Client: The target is the bacterial nitrogen regulatory protein P-II, with this sequence: MKKLEIIIKPEKLEDLKMILDECKANGIMITNIMGYGNQKGYKQVYRGAEYNVNLLPKVKVETVVDNPIAETIVTKVVNEINTGNYGDGKIFIYDLEDAVRIRTGERGTEAL

My starting binder is a nanobody: QVQLVESGGGLVQAGGSLRLSCAASESLSSFNMLGWFRQAPGPEREFVATIFVETGATYYRNSVKGRFTISRDNAKNTVYLQMNNMKPEDTAVYYCAAKRKDSTSRTGRYQYWGQGTQVTVSS

Here is the predicted structure of the unmutated complex.
């Protein structure tokens, strides 16, 4: 059982939602975030001076799925979301120890 | 204009090996990624392997990891799929595919496809 944390450009969110729907991913969480790091930013010119803008908007999408579904999602995202340009994003993949459905107490994949 | 031509398909016994080649009509450096897909009887092509041209990073379908290896020869504009320890379920038409940087598709799907080469694994 895997948790996928998928960080992408905002304009790719609809494409990602289509992939997740095709894979029948159960429930997703979407968060607007700001990315900062060594990725290429852009320069802003103000009164003749150049400034680097290194804080860029991103979208974080989280979902928990069975291992076969996780592999399918990762493969589709790597093949379909990338543009080949800087800032395409990252996928963080976590082994999930357990999941619990609060309403029923079901555990593991039954809780998804 | 881009042409991808697969070769190396054929009949192989279970447990055997086969090497597919995909010759591109232009330099591999003009692409972001090249990969292999396959289609058994049924509606959909399935992903097999891909290689990022710039970094050489590779990705594999889980069921072929450790058995298949994608590689490239930039001087020959060719991508390879070495298939070892083959199984009857590997029987399919194998397609080479490629995509450029900054694809205009919202999904960034592969734009260029070969004609396919048949691979048959006998039991």

Where does it sit?

Consultant: On a target helix carrying Thr75, Val78, Asn79 and Glu80, and on the following loop, Asn82 to Gly84. Numbering is sequential along each chain, with no antibody scheme. All structures and outcomes here come from computed predictions, not measurements.

Client: The first round changes the binder's CDR3 loop: Arg106 to Lys, Thr107 to Phe, Arg109 to Lys and Tyr110 to Ile. The first two only graze the target, Arg109 forms a salt bridge with its Glu80, and Tyr110 hydrogen-bonds to its Asn79. Do you estimate that this strengthens, weakens or preserves binding?

Consultant: Weakens it greatly, by this estimate. No reliable pose emerges. Losing those polar links may be responsible, but no substitution is isolated. The start remains our working design, the one each round builds on.

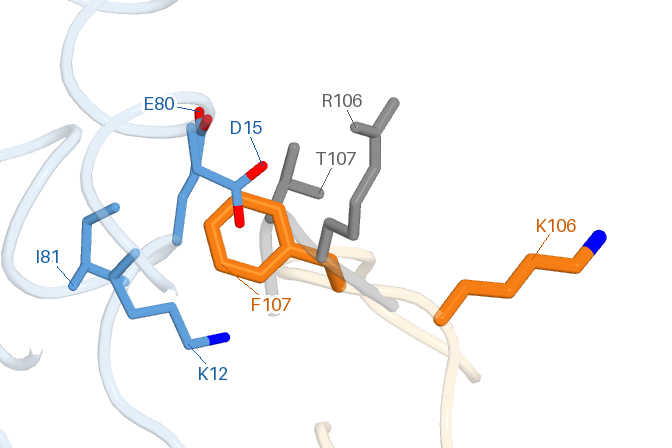
Thr107 to Phe and Arg106 to Lys, overlaid on the earlier pose, with old side chains gray, new ones orange and target Lys12, Asp15 and Glu80 blue. Only one of the repeated predictions is pictured each time, with dashes for its possible hydrogen bonds; the text follows the consensus of the predictions, so the two can differ.

Client: Next is Tyr59 to Arg in CDR2, where the tyrosine rests on target Val78. How does it fare against the working design?

Consultant: Far worse in the prediction, with no dependable placement. A flexible, charged arginine probably covers the nonpolar valine poorly compared with a ring.

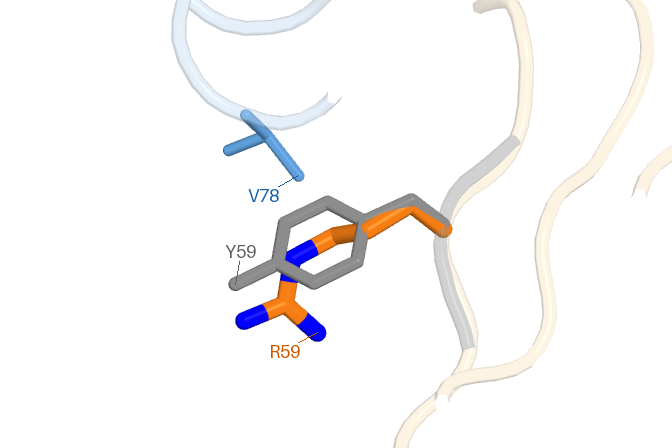
Tyr59 to Arg, overlaid on the earlier pose beside target Val78.

Client: Now take Asn32 to Phe, Leu34 to Val, Ala57 to Arg and Lys101 to Pro. Asn32 in CDR1 hydrogen-bonds to target Asn82, Lys101 in CDR3 meets target Gly84, and the others make no lasting contact. Does binding improve?

Consultant: No, predicted binding is on a par, so none is kept. Phe32 covers target Asn82 through Gly84, and Pro101 still meets that glycine. Binder Lys99 gains a hydrogen bond to target Asn82, while binder Met33 and Asn62 lose their helix contacts, perhaps cancelling the gains.

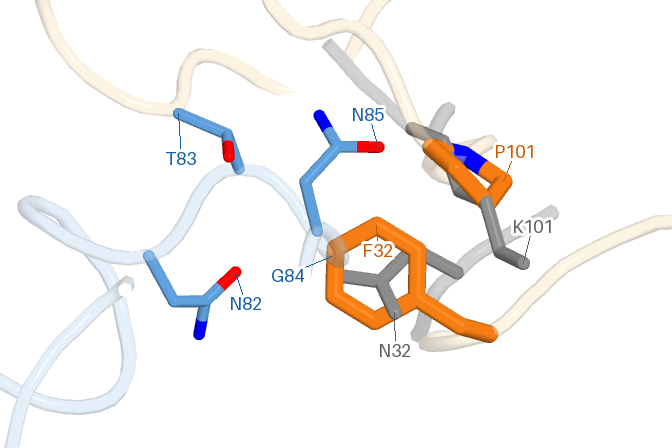
Asn32 to Phe and Lys101 to Pro beside target Asn82, Thr83 and Gly84.

Client: Asp102 to Ala and Gly108 to Trp change residues whose backbones hydrogen-bond to target Thr83 and Glu80, respectively. Does this variant lose affinity?

Consultant: No, predicted affinity is roughly preserved, and the working design stands. Ala102 keeps its bond and adds one to target Asn85. Trp108 loses its bond, and binder Asn62 leaves target Glu71, so this looks like another trade.

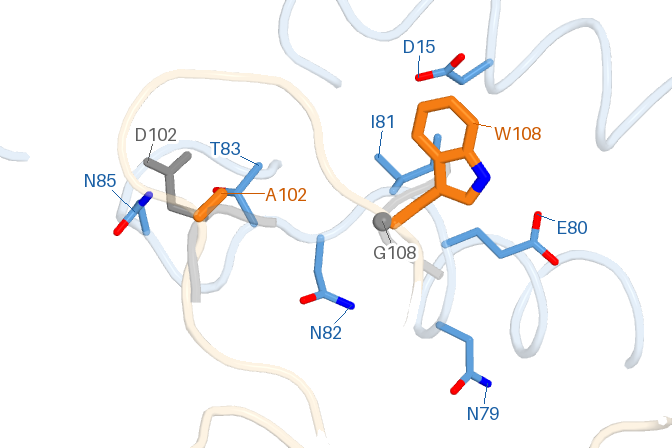
Asp102 to Ala and Gly108 to Trp near target Glu80, Thr83 and Asn85.

Client: I only have budget for improvements. Does Tyr59 to Arg with Arg106 to His qualify? The tyrosine covers target Val78, while Arg106 skims target Lys12, Asp15 and Glu80.

Consultant: It doesn't; predicted binding falls sharply, leaving no trustworthy pose. Arg59 does that alone, and His106 offers no rescue.

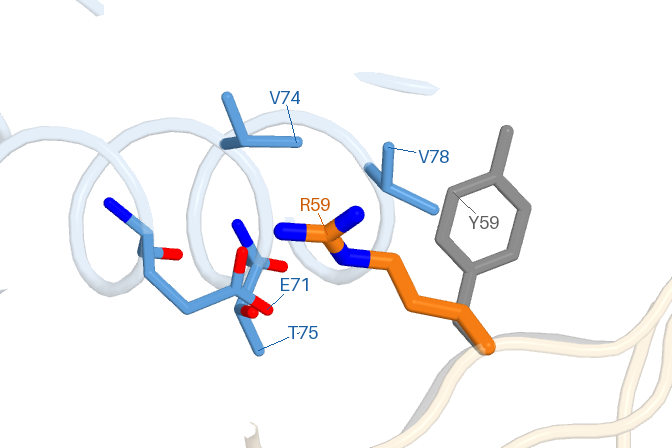
Tyr59 to Arg, overlaid on the earlier pose near target Thr75 and Val78.

Client: What is your estimate for Thr50 to Leu in CDR2 with Thr107 to Tyr? Thr50 just brushes target Asn79, as Thr107 does target Asp15 and Glu80.

Consultant: Binding strengthens, by this estimate, and both enter the working design. Each larger side chain now packs against the residues its threonine hardly reached. They plausibly fill gaps, though their shares can't be separated.

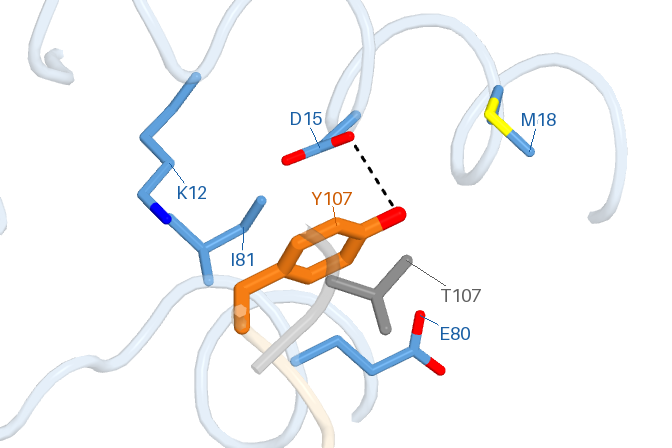
Thr107 to Tyr near target Lys12, Asp15 and Glu80.

Client: Consider Leu50 to Gly, Lys99 to Arg, Asp102 to Ala and Tyr110 to His. Leu50 and Tyr110 contact target Asn79, Lys99 bonds to the target backbone at Asn79 and Asn82, and Asp102 now grazes the target loop. How does that fare?

Consultant: Much worse, as modelled, with no clear pose. Three partners of target Asn79 change together, which may dismantle the hold on the helix.

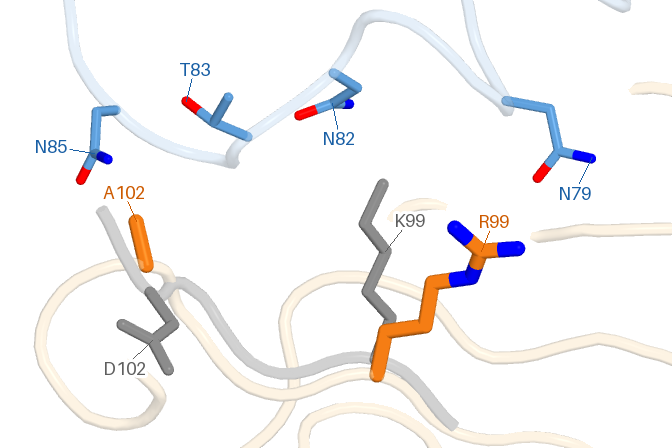
Lys99 to Arg and Asp102 to Ala, overlaid on the earlier pose near target Asn79, Asn82 and Thr83.

Client: Tyr107 lies against target Asp15 and Glu80, and Tyr110 bonds to target Asn79. Does Tyr107 to Trp with Tyr110 to Phe improve binding?

Consultant: No, computed binding declines steeply. Trp107 meets target Ile19 and Glu80, while Phe110 scarcely reaches target Asn79. Phenylalanine lacks the hydroxyl for that hydrogen bond, a likely cost, although the bulkier tryptophan could contribute.

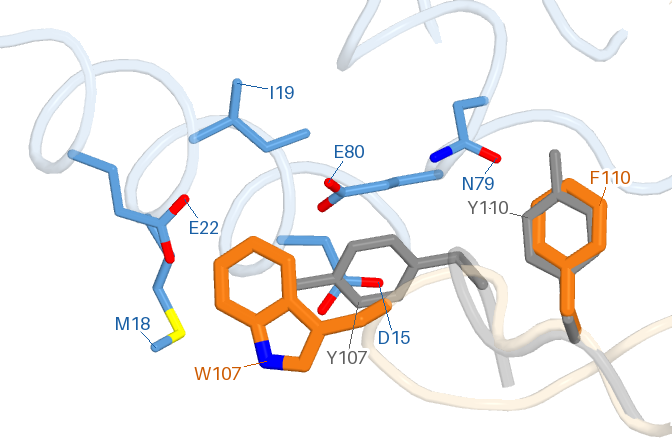
Tyr107 to Trp and Tyr110 to Phe near target Ile19, Asn79 and Glu80, with the old binder overlaid on the new pose.

Client: Met33 now touches target Asn82, and Lys101 target Gly84. Does Met33 to Phe with Lys101 to Pro lose affinity?

Consultant: Yes, predicted affinity drops. Both contacts persist, but binder Lys99 loses its bond to the backbone of target Asn79. The stiffer replacements may shift the fit. Pro101 also appears in a neutral round, which hints at Phe33 without proving it.

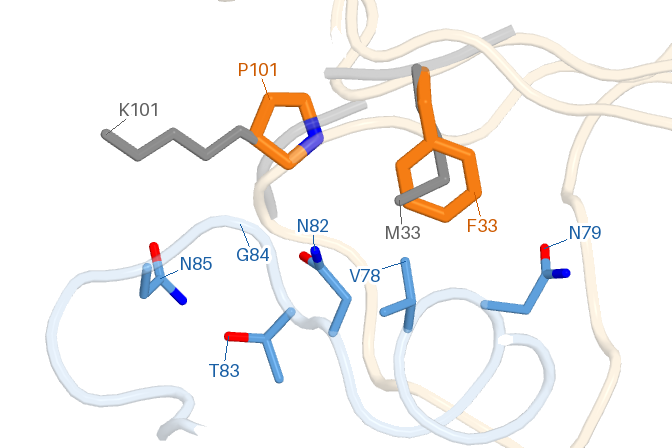
Met33 to Phe and Lys101 to Pro near target Asn79, Asn82 and Gly84.

Client: Phe52 to Leu replaces a CDR2 ring lying against target Val78 and Asn82. Does it qualify for my budget?

Consultant: It qualifies; predicted binding goes up, and Leu52 joins the working design. It touches both residues only lightly, so the contacts don't explain the gain. Perhaps the smaller side chain lets its neighbours settle.

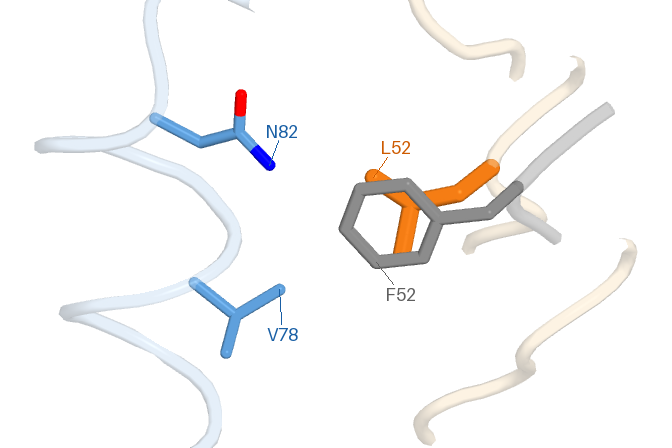
Phe52 to Leu beside target Val78 and Asn82.

Client: What do you estimate for Asn32 to Tyr with Arg106 to Leu? Asn32 bonds to target Asn82, while Arg106 now leans on target Asp15 and forms salt bridges with target Glu22 and Glu80.

Consultant: Binding weakens greatly, by this estimate, and the pose becomes uncertain. Leucine cannot replace those charge pairs, and apparently nothing in this version of the loop compensates. Tyr32 may also play a part.

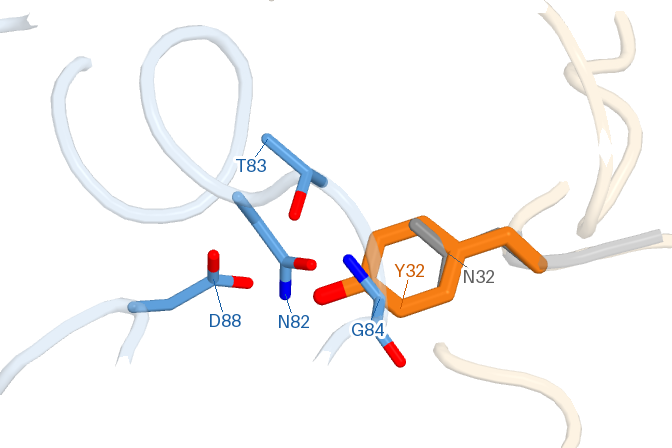
Asn32 to Tyr, overlaid on the earlier pose near target Asn82, Thr83 and Gly84.

Client: How does Asn32 to Ser with Arg109 to Gln fare? Asn32 has its bond to target Asn82, but Arg109 no longer makes a stable contact.

Consultant: It fares worse in the prediction. Neither new residue holds the target steadily. Serine may be too short to keep the bond, and losing a positive charge near an acidic surface could also matter.

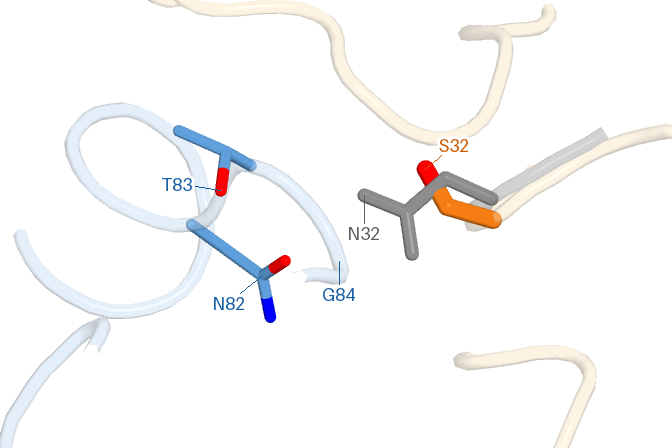
Asn32 to Ser beside target Asn82, Thr83 and Gly84.

Client: This round combines Asn32 to Tyr, Ser105 to Gly, Arg106 to Leu and Gly108 to Ser. Asn32 bonds to target Asn82 and Arg106 has its salt bridges, while Ser105 and Gly108 currently lack steady partners. Does binding improve?

Consultant: Yes, predicted binding improves, and all four are carried forward. Tyr32 lies along the target loop and bonds to its backbone at Asn82. Ser108 bonds to the target backbone at Glu80 and Asn82. Leu106 rests on target Glu11, with a backbone bond to target Lys12, and Gly105 makes only glancing contact. Binder Lys101 gains a bond to target Gly84, and binder Met33 and Leu50 add helix contacts, although Asp102 loses its bond to target Thr83.

Tyr32 and Leu106 fare badly as a pair, so the difference lies in Gly105, Ser108 or both. Glycine may let CDR3 bend while serine anchors it.

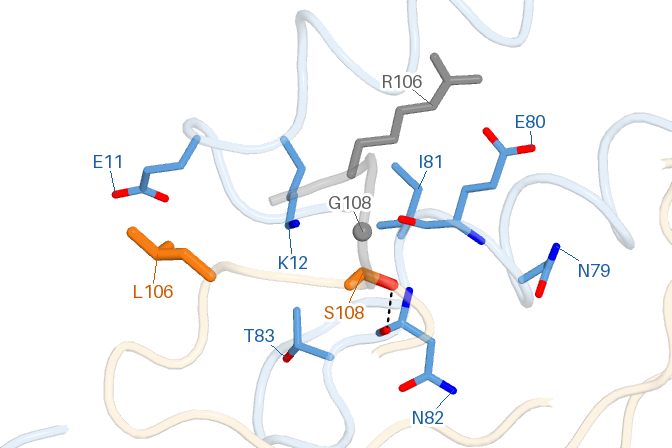
Arg106 to Leu and Gly108 to Ser near target Glu11, Lys12, Glu80 and Asn82, with the old binder overlaid on the new pose.

Client: Next come Leu52 to Gly, Tyr59 to Thr, Ser108 to Gly and Tyr110 to Asn. Leu52 makes light contact, Tyr59 covers target Thr75 and Val78, Ser108 bonds to the target backbone, and Tyr110 to target Asn79. Is affinity lost?

Consultant: Yes, a large loss is predicted, with no reliable placement. Every side chain shrinks, probably stripping away packing and hydrogen bonds together.

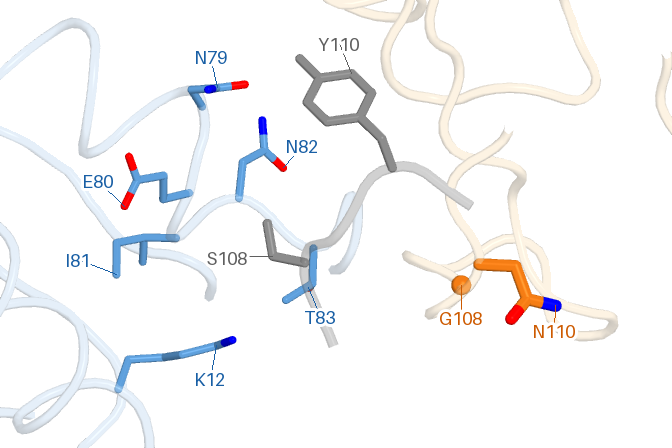
Ser108 to Gly and Tyr110 to Asn, overlaid on the earlier pose near target Asn79, Glu80 and Asn82.

Client: Leu34 to Val alters a CDR1 residue with no lasting target contact. Is it worth my budget?

Consultant: It isn't; predicted binding is flat, so Leu34 stays. Valine doesn't engage the target either, which probably explains the indifference.

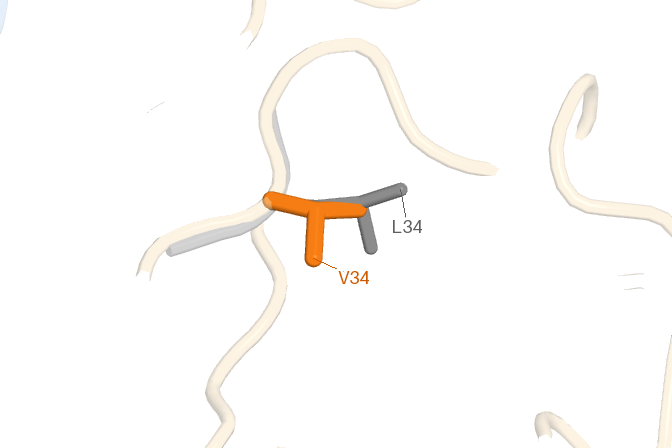
Leu34 to Val, with no target residue near enough to draw.

Client: Take Lys99 to Arg, Gly105 to Lys, Leu106 to Arg and Ser108 to Gly. Lys99 and Ser108 bond to the target backbone, Gly105 skims target Lys9, Thr83 and Asn85, and Leu106 holds target Glu11 and Lys12. Is binding strengthened, weakened or preserved?

Consultant: Severely weakened, by this estimate, without a credible pose. The serine hydroxyl disappears and long, positive side chains arrive near target lysines, so lost bonds, crowding and repulsion are all possible.

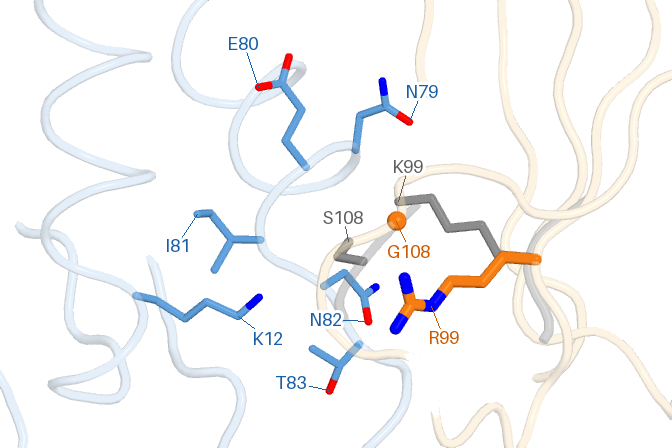
Ser108 to Gly and Lys99 to Arg, overlaid on the earlier pose near target Asn79, Glu80 and Asn82.

Client: How does Lys101 to Arg fare? The lysine touches target Gly84 and bonds to its backbone.

Consultant: About equally, as modelled, so the lysine stays. Arginine makes the same contacts, suggesting that either long, positive side chain serves.

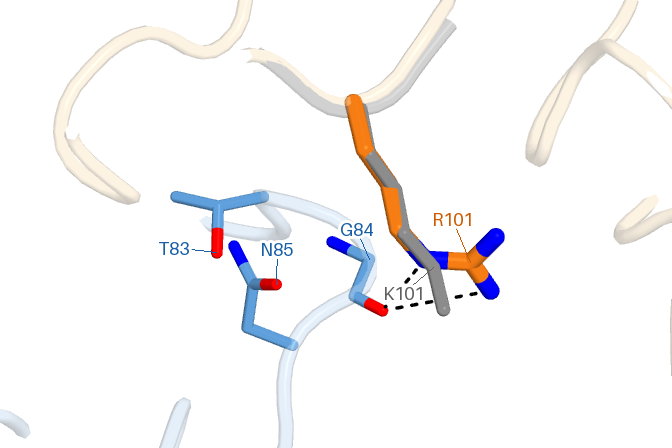
Lys101 to Arg beside target Thr83, Gly84 and Asn85.

Client: Leu52 brushes target Val78 and Asn82, and Tyr110 both rests on and bonds to target Asn79. Does Leu52 to Pro with Tyr110 to Phe improve binding?

Consultant: No, expected binding declines drastically, and no pose is convincing. The missing hydroxyl is again a suspect, but proline could also distort CDR2.

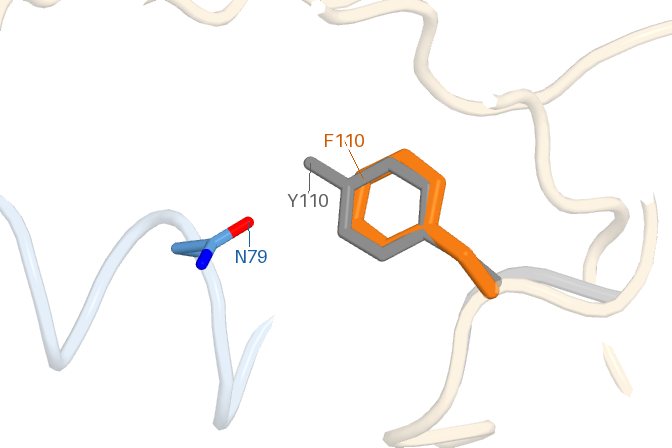
Tyr110 to Phe, overlaid on the earlier pose beside target Asn79.

Client: Ser108 touches target Thr83 and bonds to the target backbone at Glu80 and Asn82. Does Ser108 to Val lose affinity?

Consultant: Yes, heavily, according to the prediction, and the binder has no assured position. Valine's branched side chain cannot make those hydrogen bonds and probably crowds the backbone.

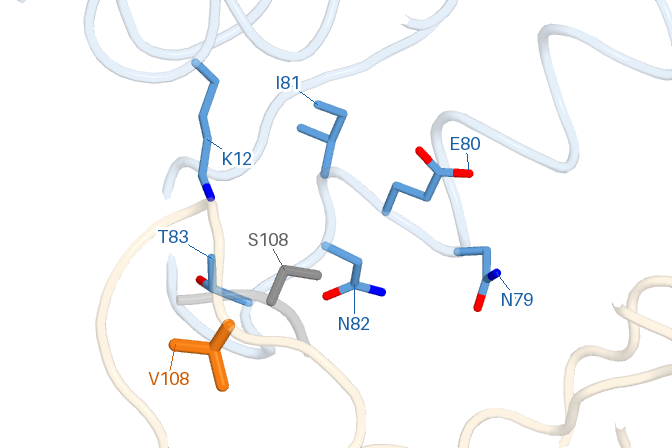
Ser108 to Val, overlaid on the earlier pose near target Glu80, Asn82 and Thr83.

Client: Which design comes out best overall?

Consultant: The one carrying Asn32 to Tyr, Thr50 to Leu, Phe52 to Leu, Ser105 to Gly, Arg106 to Leu, Thr107 to Tyr and Gly108 to Ser. It is predicted to bind far better than the start, with a confidently modelled interface. Its sequence is: QVQLVESGGGLVQAGGSLRLSCAASESLSSFYMLGWFRQAPGPEREFVALILVETGATYYRNSVKGRFTISRDNAKNTVYLQMNNMKPEDTAVYYCAAKRKDSTGLYSRYQYWGQGTQVTVSS

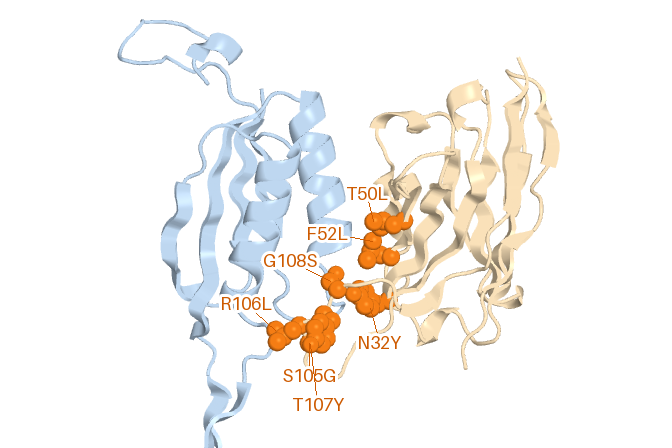
The final complex, with the target pale blue, the binder pale orange and side chains that differ from the start as orange spheres.

Client: What does this target want from a binder?

Consultant: The predictions favor aromatic and nonpolar cover for the target helix at Thr75, Val78 and Asn79, supplied by binder Met33, Phe47, Leu50 and Tyr59, with leucine preferred to phenylalanine at 52. The binder's framework adds polar support, Asn62 bonding to target Pro68 and Thr72, and Lys65 pairing with target Glu71.

Where the helix runs into the loop, they favor hydrogen bonds to the target backbone from binder Tyr32, Lys99, a lysine or arginine at 101, and the small Ser108, alongside Tyr110's bond to target Asn79. Context matters, since Tyr32 and Leu106 are favored together only once Gly105 and Ser108 accompany them.

They argue most directly against arginine at binder position 59 and valine at 108. Every variant replacing Tyr110 or Lys99 also fares far worse, though neither is changed alone, so the predictions favor keeping both.